# Shaping a minibinder for a TetR family regulator

The target is a TetR transcriptional regulator (Firmicutes-type C-terminal domain family) from Latilactobacillus fuchuensis: MVQPQVTKYYMGMALMTALSRQRKSKLTVTAFLKEAEICRTTFYNHFPDGICGLYRWLLEDRVLKEARETFEVGQWQAGCQVIIDFIASNATVCLNLYRFSDETERRRFFKRFAMDILDSFLLQHREQLTQTERDCFIDFYSDALIGQLEHWFESGLKLPKEQLNERVTFNLVHLQQLLAVNQ

The starting binder has 66 residues: DEEYERLLEELAELAEAFLAESGNEDMKEFVEFILENIDDFDIKDLKLFIKYIKTLRKLFKEIKNQ

Predicted structure:
Amino acid sequence: MVQPQVTKYYMGMALMTALSRQRKSKLTVTAFLKEAEICRTTFYNHFPDGICGLYRWLLEDRVLKEARETFEVGQWQAGCQVIIDFIASNATVCLNLYRFSDETERRRFFKRFAMDILDSFLLQHREQLTQTERDCFIDFYSDALIGQLEHWFESGLKLPKEQLNERVTFNLVHLQQLLAVNQ
Amino acid sequence: DEEYERLLEELAELAEAFLAESGNEDMKEFVEFILENIDDFDIKDLKLFIKYIKTLRKLFKEIKNQ
Repeated sequence: MVQPQVTKYYMGMALMTALSRQRKSKLTVTAFLKEAEICRTTFYNHFPDGICGLYRWLLEDRVLKEARETFEVGQWQAGCQVIIDFIASNATVCLNLYRFSDETERRRFFKRFAMDILDSFLLQHREQLTQTERDCFIDFYSDALIGQLEHWFESGLKLPKEQLNERVTFNLVHLQQLLAVNQ
Repeated sequence: DEEYERLLEELAELAEAFLAESGNEDMKEFVEFILENIDDFDIKDLKLFIKYIKTLRKLFKEIKNQ
């Protein structure tokens, strides 16, 4: 059972390495398999959806995993910091993944990040909101967080990570103050 | 088995060399995962992991040459 995990981890590391340089065009499955010296059958046994499936696994099961425990105990600021630090420390990789993903995949990943933050925030404030109010909160603030992440990536991640973190946390801190007033 | 012990030694030496060359935390984590589970691997696994590390070293060199 450990050998298949090593193979998946290798594929993730090989992709990270291949994406760590400037690339002018999308990395095809064929080019990736040749660079990583992986046979096509082994790759598709692990990732039936192809290279997009590998992208998803890397982001969701490797990157988000480290933040997940933090989010699950309601430490939304710390979890947000983990994700922002990862993106800033791996800017070339993340920009390549952004550029090579279609709009649906981009939105899916940004929505996932936004929902993790907001669900973690609500662990602290669940009793202060009705179900309708929680639904409205999620609908509005998930779009705001997705927008901040989209703007950051479209600029080439030029905004320093500390300033992005302030923009994300500023809005949620003000919401906390509003919720406290409305008790 | 003499082949098994040779492959263990080769993998360990290759892993140490790669860690020394790489300052990347993810590469360190990958190598450490292999070493932490090394007793669970047979001859086929050891050969495969040696190949994986050699391939990663090659890819890393290509980044440095660009």

The site is largely helical. The target's Val2, Val6, Tyr9, Tyr10, Met13 and Ala14 offer hydrophobic surface, alongside polar Gln3, Thr7 and Thr17 and charged Arg21, Glu35, Glu37 and Arg62. The binder meets it mainly with helices 2 and 3.

Every structure and outcome here is computed, and no binding has been measured. Each design is built on and compared with the reference, the best design so far.

## 1. Y52R

The binder's Tyr52, in helix 3, lies against the target's Val6, Thr7 and Tyr10 and hydrogen-bonds to Thr7. What happens with arginine there?

The modelled interaction gets much weaker, and the starting design remains the reference. No reliable binding arrangement emerges, perhaps because a flexible, charged side chain substitutes poorly for the ring.

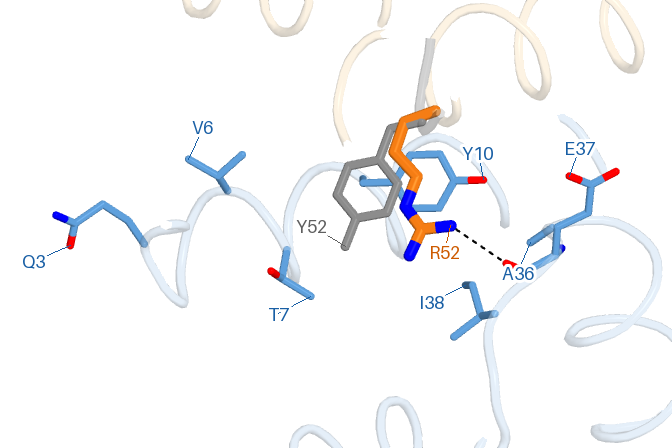
Y52R, with the old side chain gray, the new one orange, and target residues including Val6, Thr7 and Tyr10 blue. Only one of the repeated predictions is pictured each time, with dashes for its possible hydrogen bonds; the description keeps to bonds found in a majority of the models.

## 2. T55W

Thr55, in the binder's helix 3, touches the target's Tyr10 and Ala36. How does tryptophan fare?

This swap greatly weakens the modelled interaction and is dropped. The binder's placement becomes uncertain; the large indole probably lacks room where threonine fits.

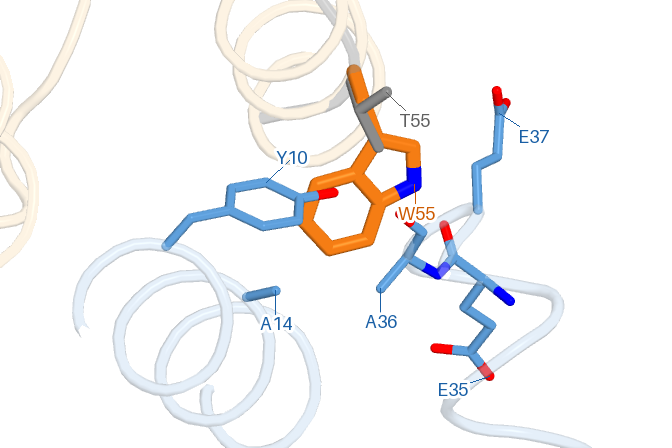
T55W, laid onto the reference's pose, near the target's Tyr10, Ala14 and Ala36.

## 3. D45A

The binder's Asp45, in helix 3, rests against the target's Gln3. What does trimming it to alanine do?

The reference stays, because the predicted interaction is far weaker. There is no dependable complex to inspect, but a polar group may matter beside the target's N-terminus.

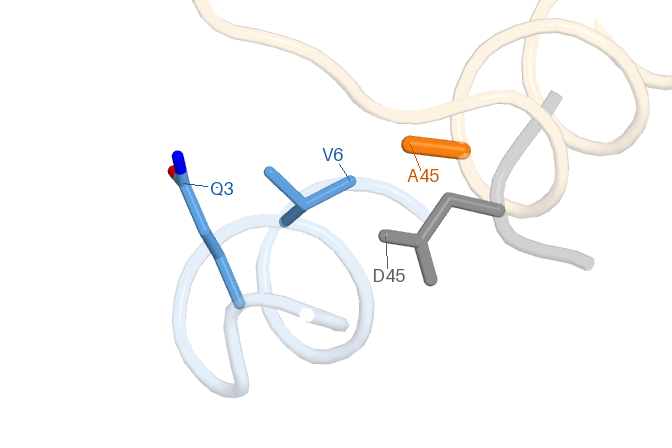
D45A beside the target's Gln3 and Val6.

## 4. L59W

Leu59, in the binder's helix 3, meets the target's Ala14, Thr17 and Glu35. What if it grows into tryptophan?

The modelled interaction gets weaker, so leucine stays. Tryptophan keeps those partners and adds Arg21 and Ala36, but the binder's Thr55 leaves Ala36, its Leu56 leaves Ala14, and its Glu29 loses a salt bridge to the target's Arg62. The bulky ring seems to unsettle the surrounding fit.

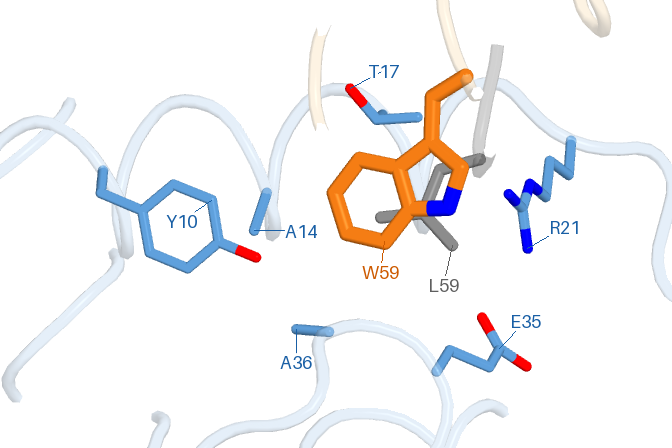
L59W among the target's Ala14, Thr17, Arg21, Glu35 and Ala36.

## 5. F41L and Y52Q

The binder's loop residue Phe41 covers the target's Val2 and Val6, while its Tyr52 meets Val6, Thr7 and Tyr10. What follows when they become leucine and glutamine?

A much weaker modelled interaction follows, and neither is kept. Leu41 retains Val2, and Gln52 still touches Tyr10 and hydrogen-bonds to Thr7, but both lose Val6. Despite new contacts elsewhere, links to the target's Glu37 also break. Lost aromatic packing is a plausible cause, though neither swap is isolated.

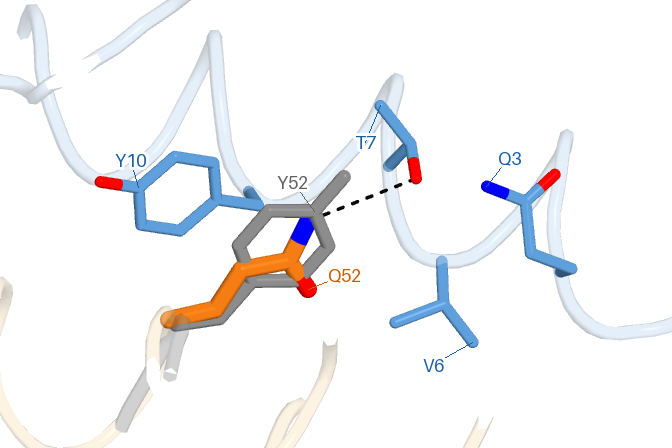
Y52Q with the target's Val6, Thr7 and Tyr10.

## 6. M27R and Q66L

The binder's Met27, in helix 2, leans on the target's Met13, and its terminal Gln66 grazes Arg21. How do arginine and leucine compare?

Together they leave the predicted interaction far weaker and are discarded. Arg27 only brushes Met13, and Leu66 remains marginal at Arg21. Placing charge against methionine may be the cost, but either swap could contribute.

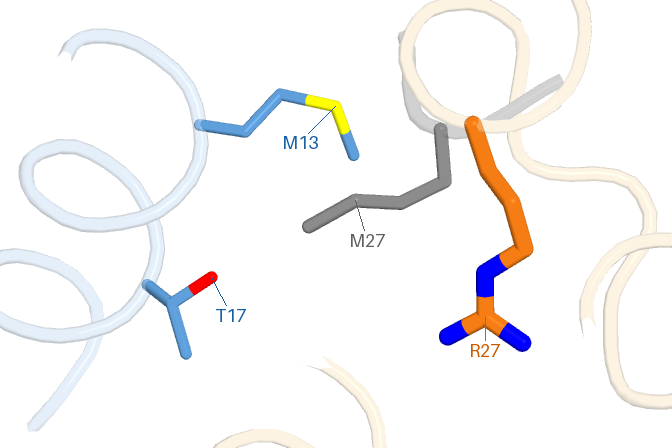
M27R near the target's Met13 and Thr17.

## 7. F49W and K51H

In the binder's helix 3, Phe49 contacts the target's Gln3 and Val6, and Lys51 hydrogen-bonds to the target's Glu37 backbone. What do tryptophan and histidine bring?

The modelled interaction is about the same, and the reference stands. Trp49 keeps its partners, while His51 rests against Glu37 without the hydrogen bond. The binder's Asp45 gains a hydrogen bond to Gln3, possibly offsetting packing lost elsewhere.

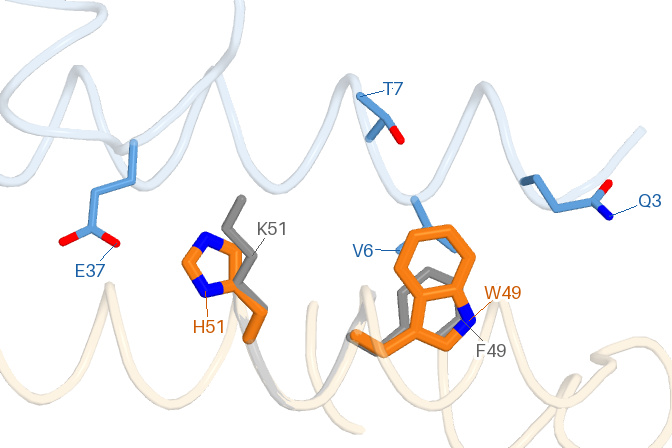
F49W and K51H with the target's Gln3, Val6 and Glu37.

## 8. Y52R and I63V

The binder's Ile63, in helix 3, touches the target's Thr17, and its Tyr52 lies on Val6, Thr7 and Tyr10. What if valine at 63 accompanies arginine at 52?

The computed interaction weakens sharply, and the pair is dropped. The binder finds no convincing placement. Y52R alone does the same, so this says little about valine.

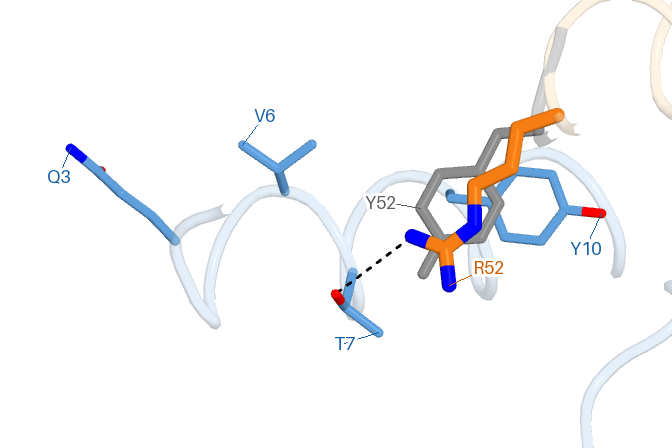
Y52R facing the target's Gln3, Val6, Thr7 and Tyr10.

## 9. K51N and L59A

The binder's Lys51 bonds to the target's Glu37 backbone, and its Leu59 covers Ala14, Thr17 and Glu35. What comes of shortening both, to asparagine and alanine?

Neither carries forward, since the modelled interaction becomes much weaker. The complex is too uncertain to read. Alanine may leave a gap over Ala14, although asparagine could share the blame.

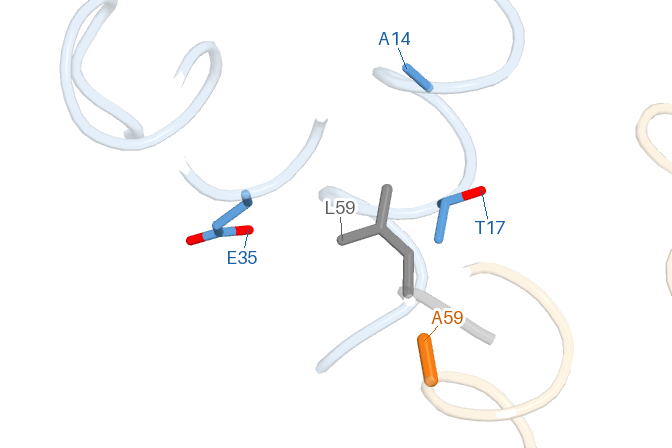
L59A opposite the target's Ala14, Thr17 and Glu35.

## 10. Y52F

The binder's Tyr52 both packs against the target and hydrogen-bonds to its Thr7. What happens when only the hydroxyl goes?

The predicted interaction gets far weaker, so tyrosine stays. No trustworthy arrangement remains, suggesting that the hydroxyl helps seat this reference.

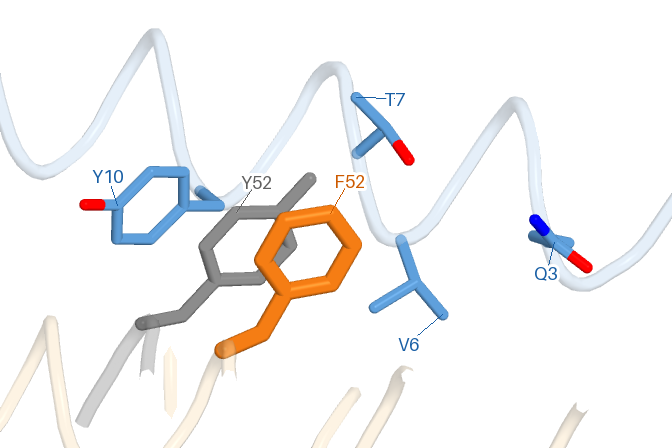
Y52F beside the target's Val6, Thr7 and Tyr10.

## 11. F30Y and F41L

The binder's Phe30, in helix 2, nestles among the target's Val6, Tyr9, Tyr10 and Met13, and its Phe41 covers Val2 and Val6. How do tyrosine and leucine do?

They give a much weaker modelled interaction and are set aside. The binding geometry is unresolved. Burying a hydroxyl could be costly, but F41L also appears in design 5, so the cause remains open.

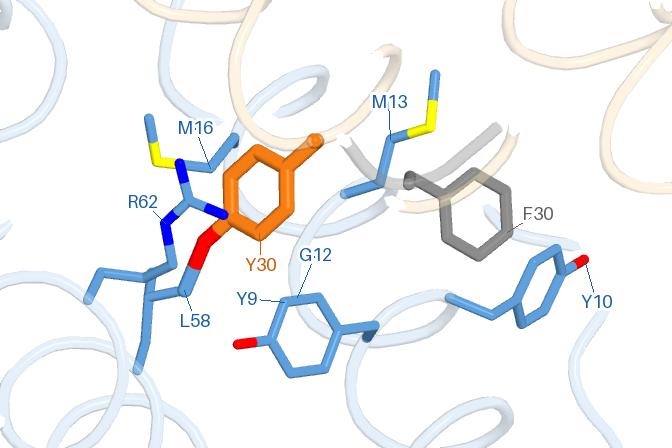
F30Y amid the target's Tyr9, Tyr10, Met13 and Arg62.

## 12. D45E and F49L

The binder's Asp45 touches the target's Gln3, and its Phe49 touches Gln3 and Val6. What do a longer acid and a leucine change?

The modelled interaction weakens greatly, leaving the reference in place. Glu45 hydrogen-bonds to the backbone of the target's Met1 and Val2, but Leu49 hardly reaches Val6, and the binder's Phe30 and Phe33 lose some packing. The new bonds apparently cannot repay those losses.

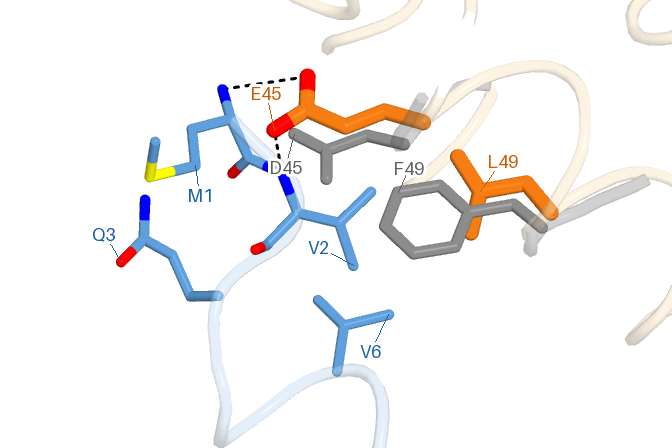
D45E and F49L near the target's Met1, Val2, Gln3 and Val6.

## 13. I63V

The binder's Ile63 sits against the target's Thr17. What does valine do on its own?

The modelled interaction gets stronger, and this design becomes the reference. Val63 keeps Thr17 and adds the target's Ser20. A shorter side chain may let the helix end settle closer.

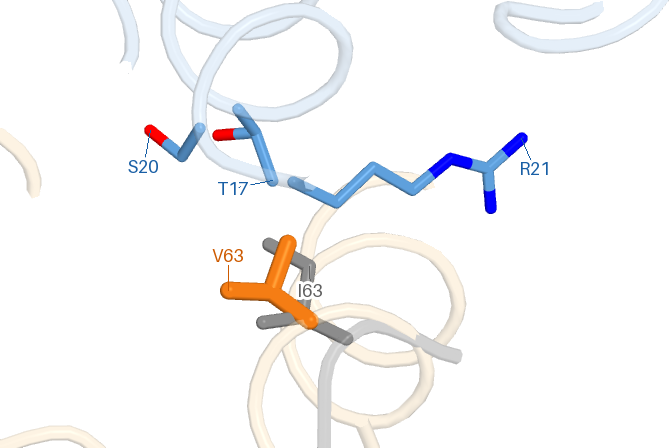
I63V with the target's Thr17, Ser20 and Arg21.

## 14. F33L and E62K

The binder's Phe33, in helix 2, contacts the target's Val2, Gln5 and Val6, while its Glu62, in helix 3, forms a salt bridge with Arg21. What follows from leucine and lysine?

The predicted interaction strengthens, and both swaps join the reference. Leu33 keeps the same partners, and the binder's Val63 now reaches Arg21. Lys62 puts positive charge near that arginine, normally a penalty, so the contacts do not clearly explain the gain or assign it to either swap.

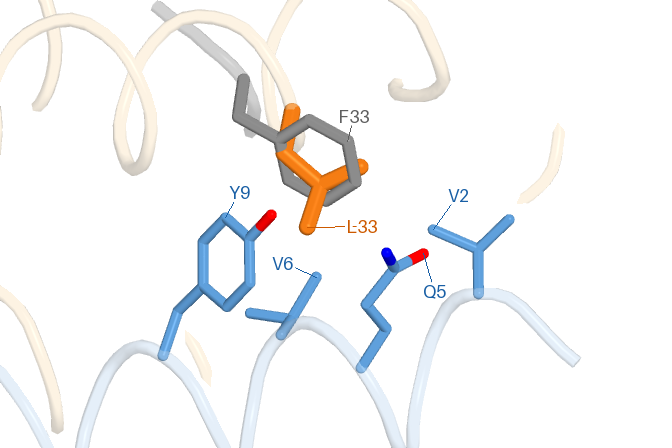
F33L against the target's Val2, Gln5, Val6 and Tyr9.

## 15. L48Q

Leu48, in the binder's helix 3, only skims the target's Gln3 and Thr7. How does polar glutamine fare?

The modelled interaction is essentially unchanged, and leucine is retained. Gln48 finds no lasting partner, which suggests a peripheral position.

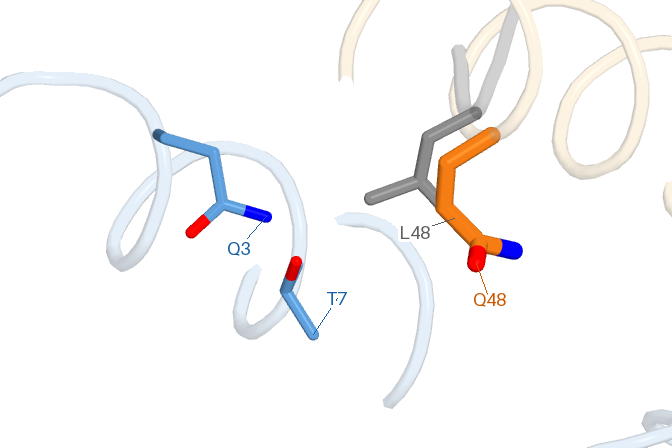
L48Q near the target's Gln3 and Thr7.

## 16. Y52N and Q66E

The binder's Tyr52 now touches the target's Tyr10 and hydrogen-bonds to Thr7. Its Gln66 lies on Arg21 and bonds to the backbone of Ser20 and Gln22. What about asparagine and glutamate?

The result is a far weaker modelled interaction, and both are dropped. Asn52 keeps only Tyr10. Glu66 gains a salt bridge to Arg21 but loses the Ser20 bond. The missing hydrogen bonds may outweigh the new charge pair.

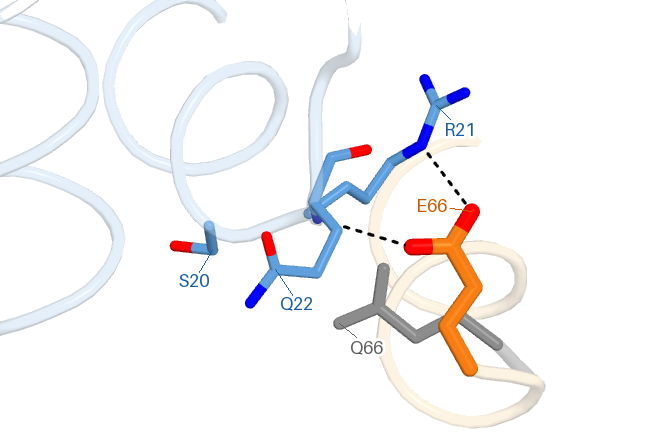
Q66E beside the target's Ser20, Arg21 and Gln22.

## 17. A15L and L59M

The binder's Ala15, in helix 1, has no consistent target contact, while its Leu59 meets the target's Ala14, Thr17 and Glu35. What do leucine and methionine do?

With both, the modelled interaction gets stronger, making this the reference. Met59 keeps Ala14 and Glu35, trading Thr17 for Ala18 and Ala36. Helix 2 contacts also shift, and the binder's Asp40 gains backbone hydrogen bonds with the target's Met1 and Val2. Flexible methionine may follow this surface better than rigid tryptophan, though Leu15 could contribute indirectly.

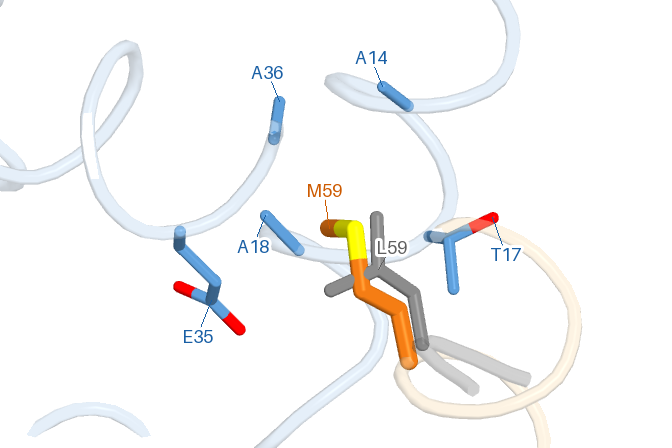
L59M among the target's Ala14, Thr17, Ala18, Glu35 and Ala36.

## 18. Y52R

In this reference, the binder's Tyr52 touches the target's Tyr10. What does arginine do here?

The predicted interaction holds about level, and tyrosine stays. Arg52 also lies against Tyr10. With the Thr7 bond already gone, there is probably less to lose than in design 1.

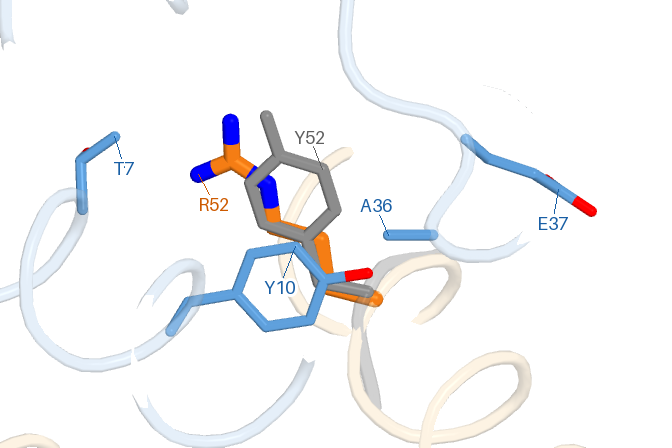
Y52R with the target's Thr7, Tyr10, Ala36 and Glu37.

## What does this target want from a binder?

Design 17 is the best overall, carrying A15L, F33L, L59M, E62K and I63V, with a confidently modelled interface and a far stronger predicted interaction than the start: DEEYERLLEELAELLEAFLAESGNEDMKEFVELILENIDDFDIKDLKLFIKYIKTLRKMFKKVKNQ

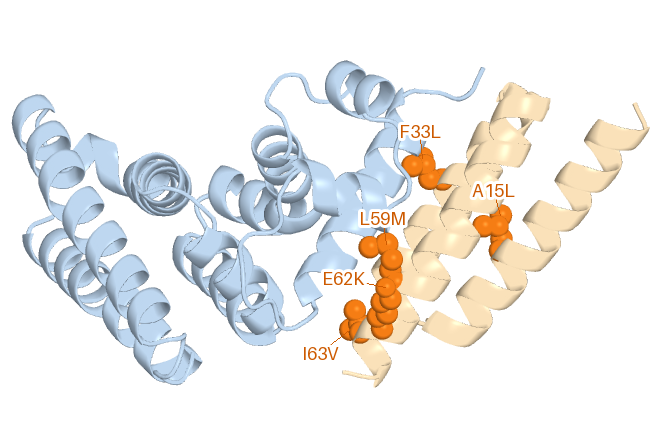
The final complex, with the target pale blue, the binder pale orange and the changed side chains as orange spheres.

The predictions favor a hydrophobic face, with the binder's Met27, Phe30, Leu33, Phe41, Phe49 and Leu56 covering the target from Val2 to Ala14. Further along, they favor moderately sized nonpolar side chains: valine at 63 against Thr17 and Ser20, and methionine at 59, tested only alongside A15L, against Ala14, Ala18 and Ala36. Around this face, the binder's Glu29 pairs with the target's Tyr9 and Arg62, while its Asp40, Asp45 and Gln66 hydrogen-bond to target backbone.

They disfavor tryptophan at binder positions 55 and 59 and alanine at 45. Paired swaps also caution against charge at 27 and removing the rings at 41 or 49. Tyrosine is the safest choice at 52, where arginine is tolerated only in the reference that no longer bonds to Thr7 from that position.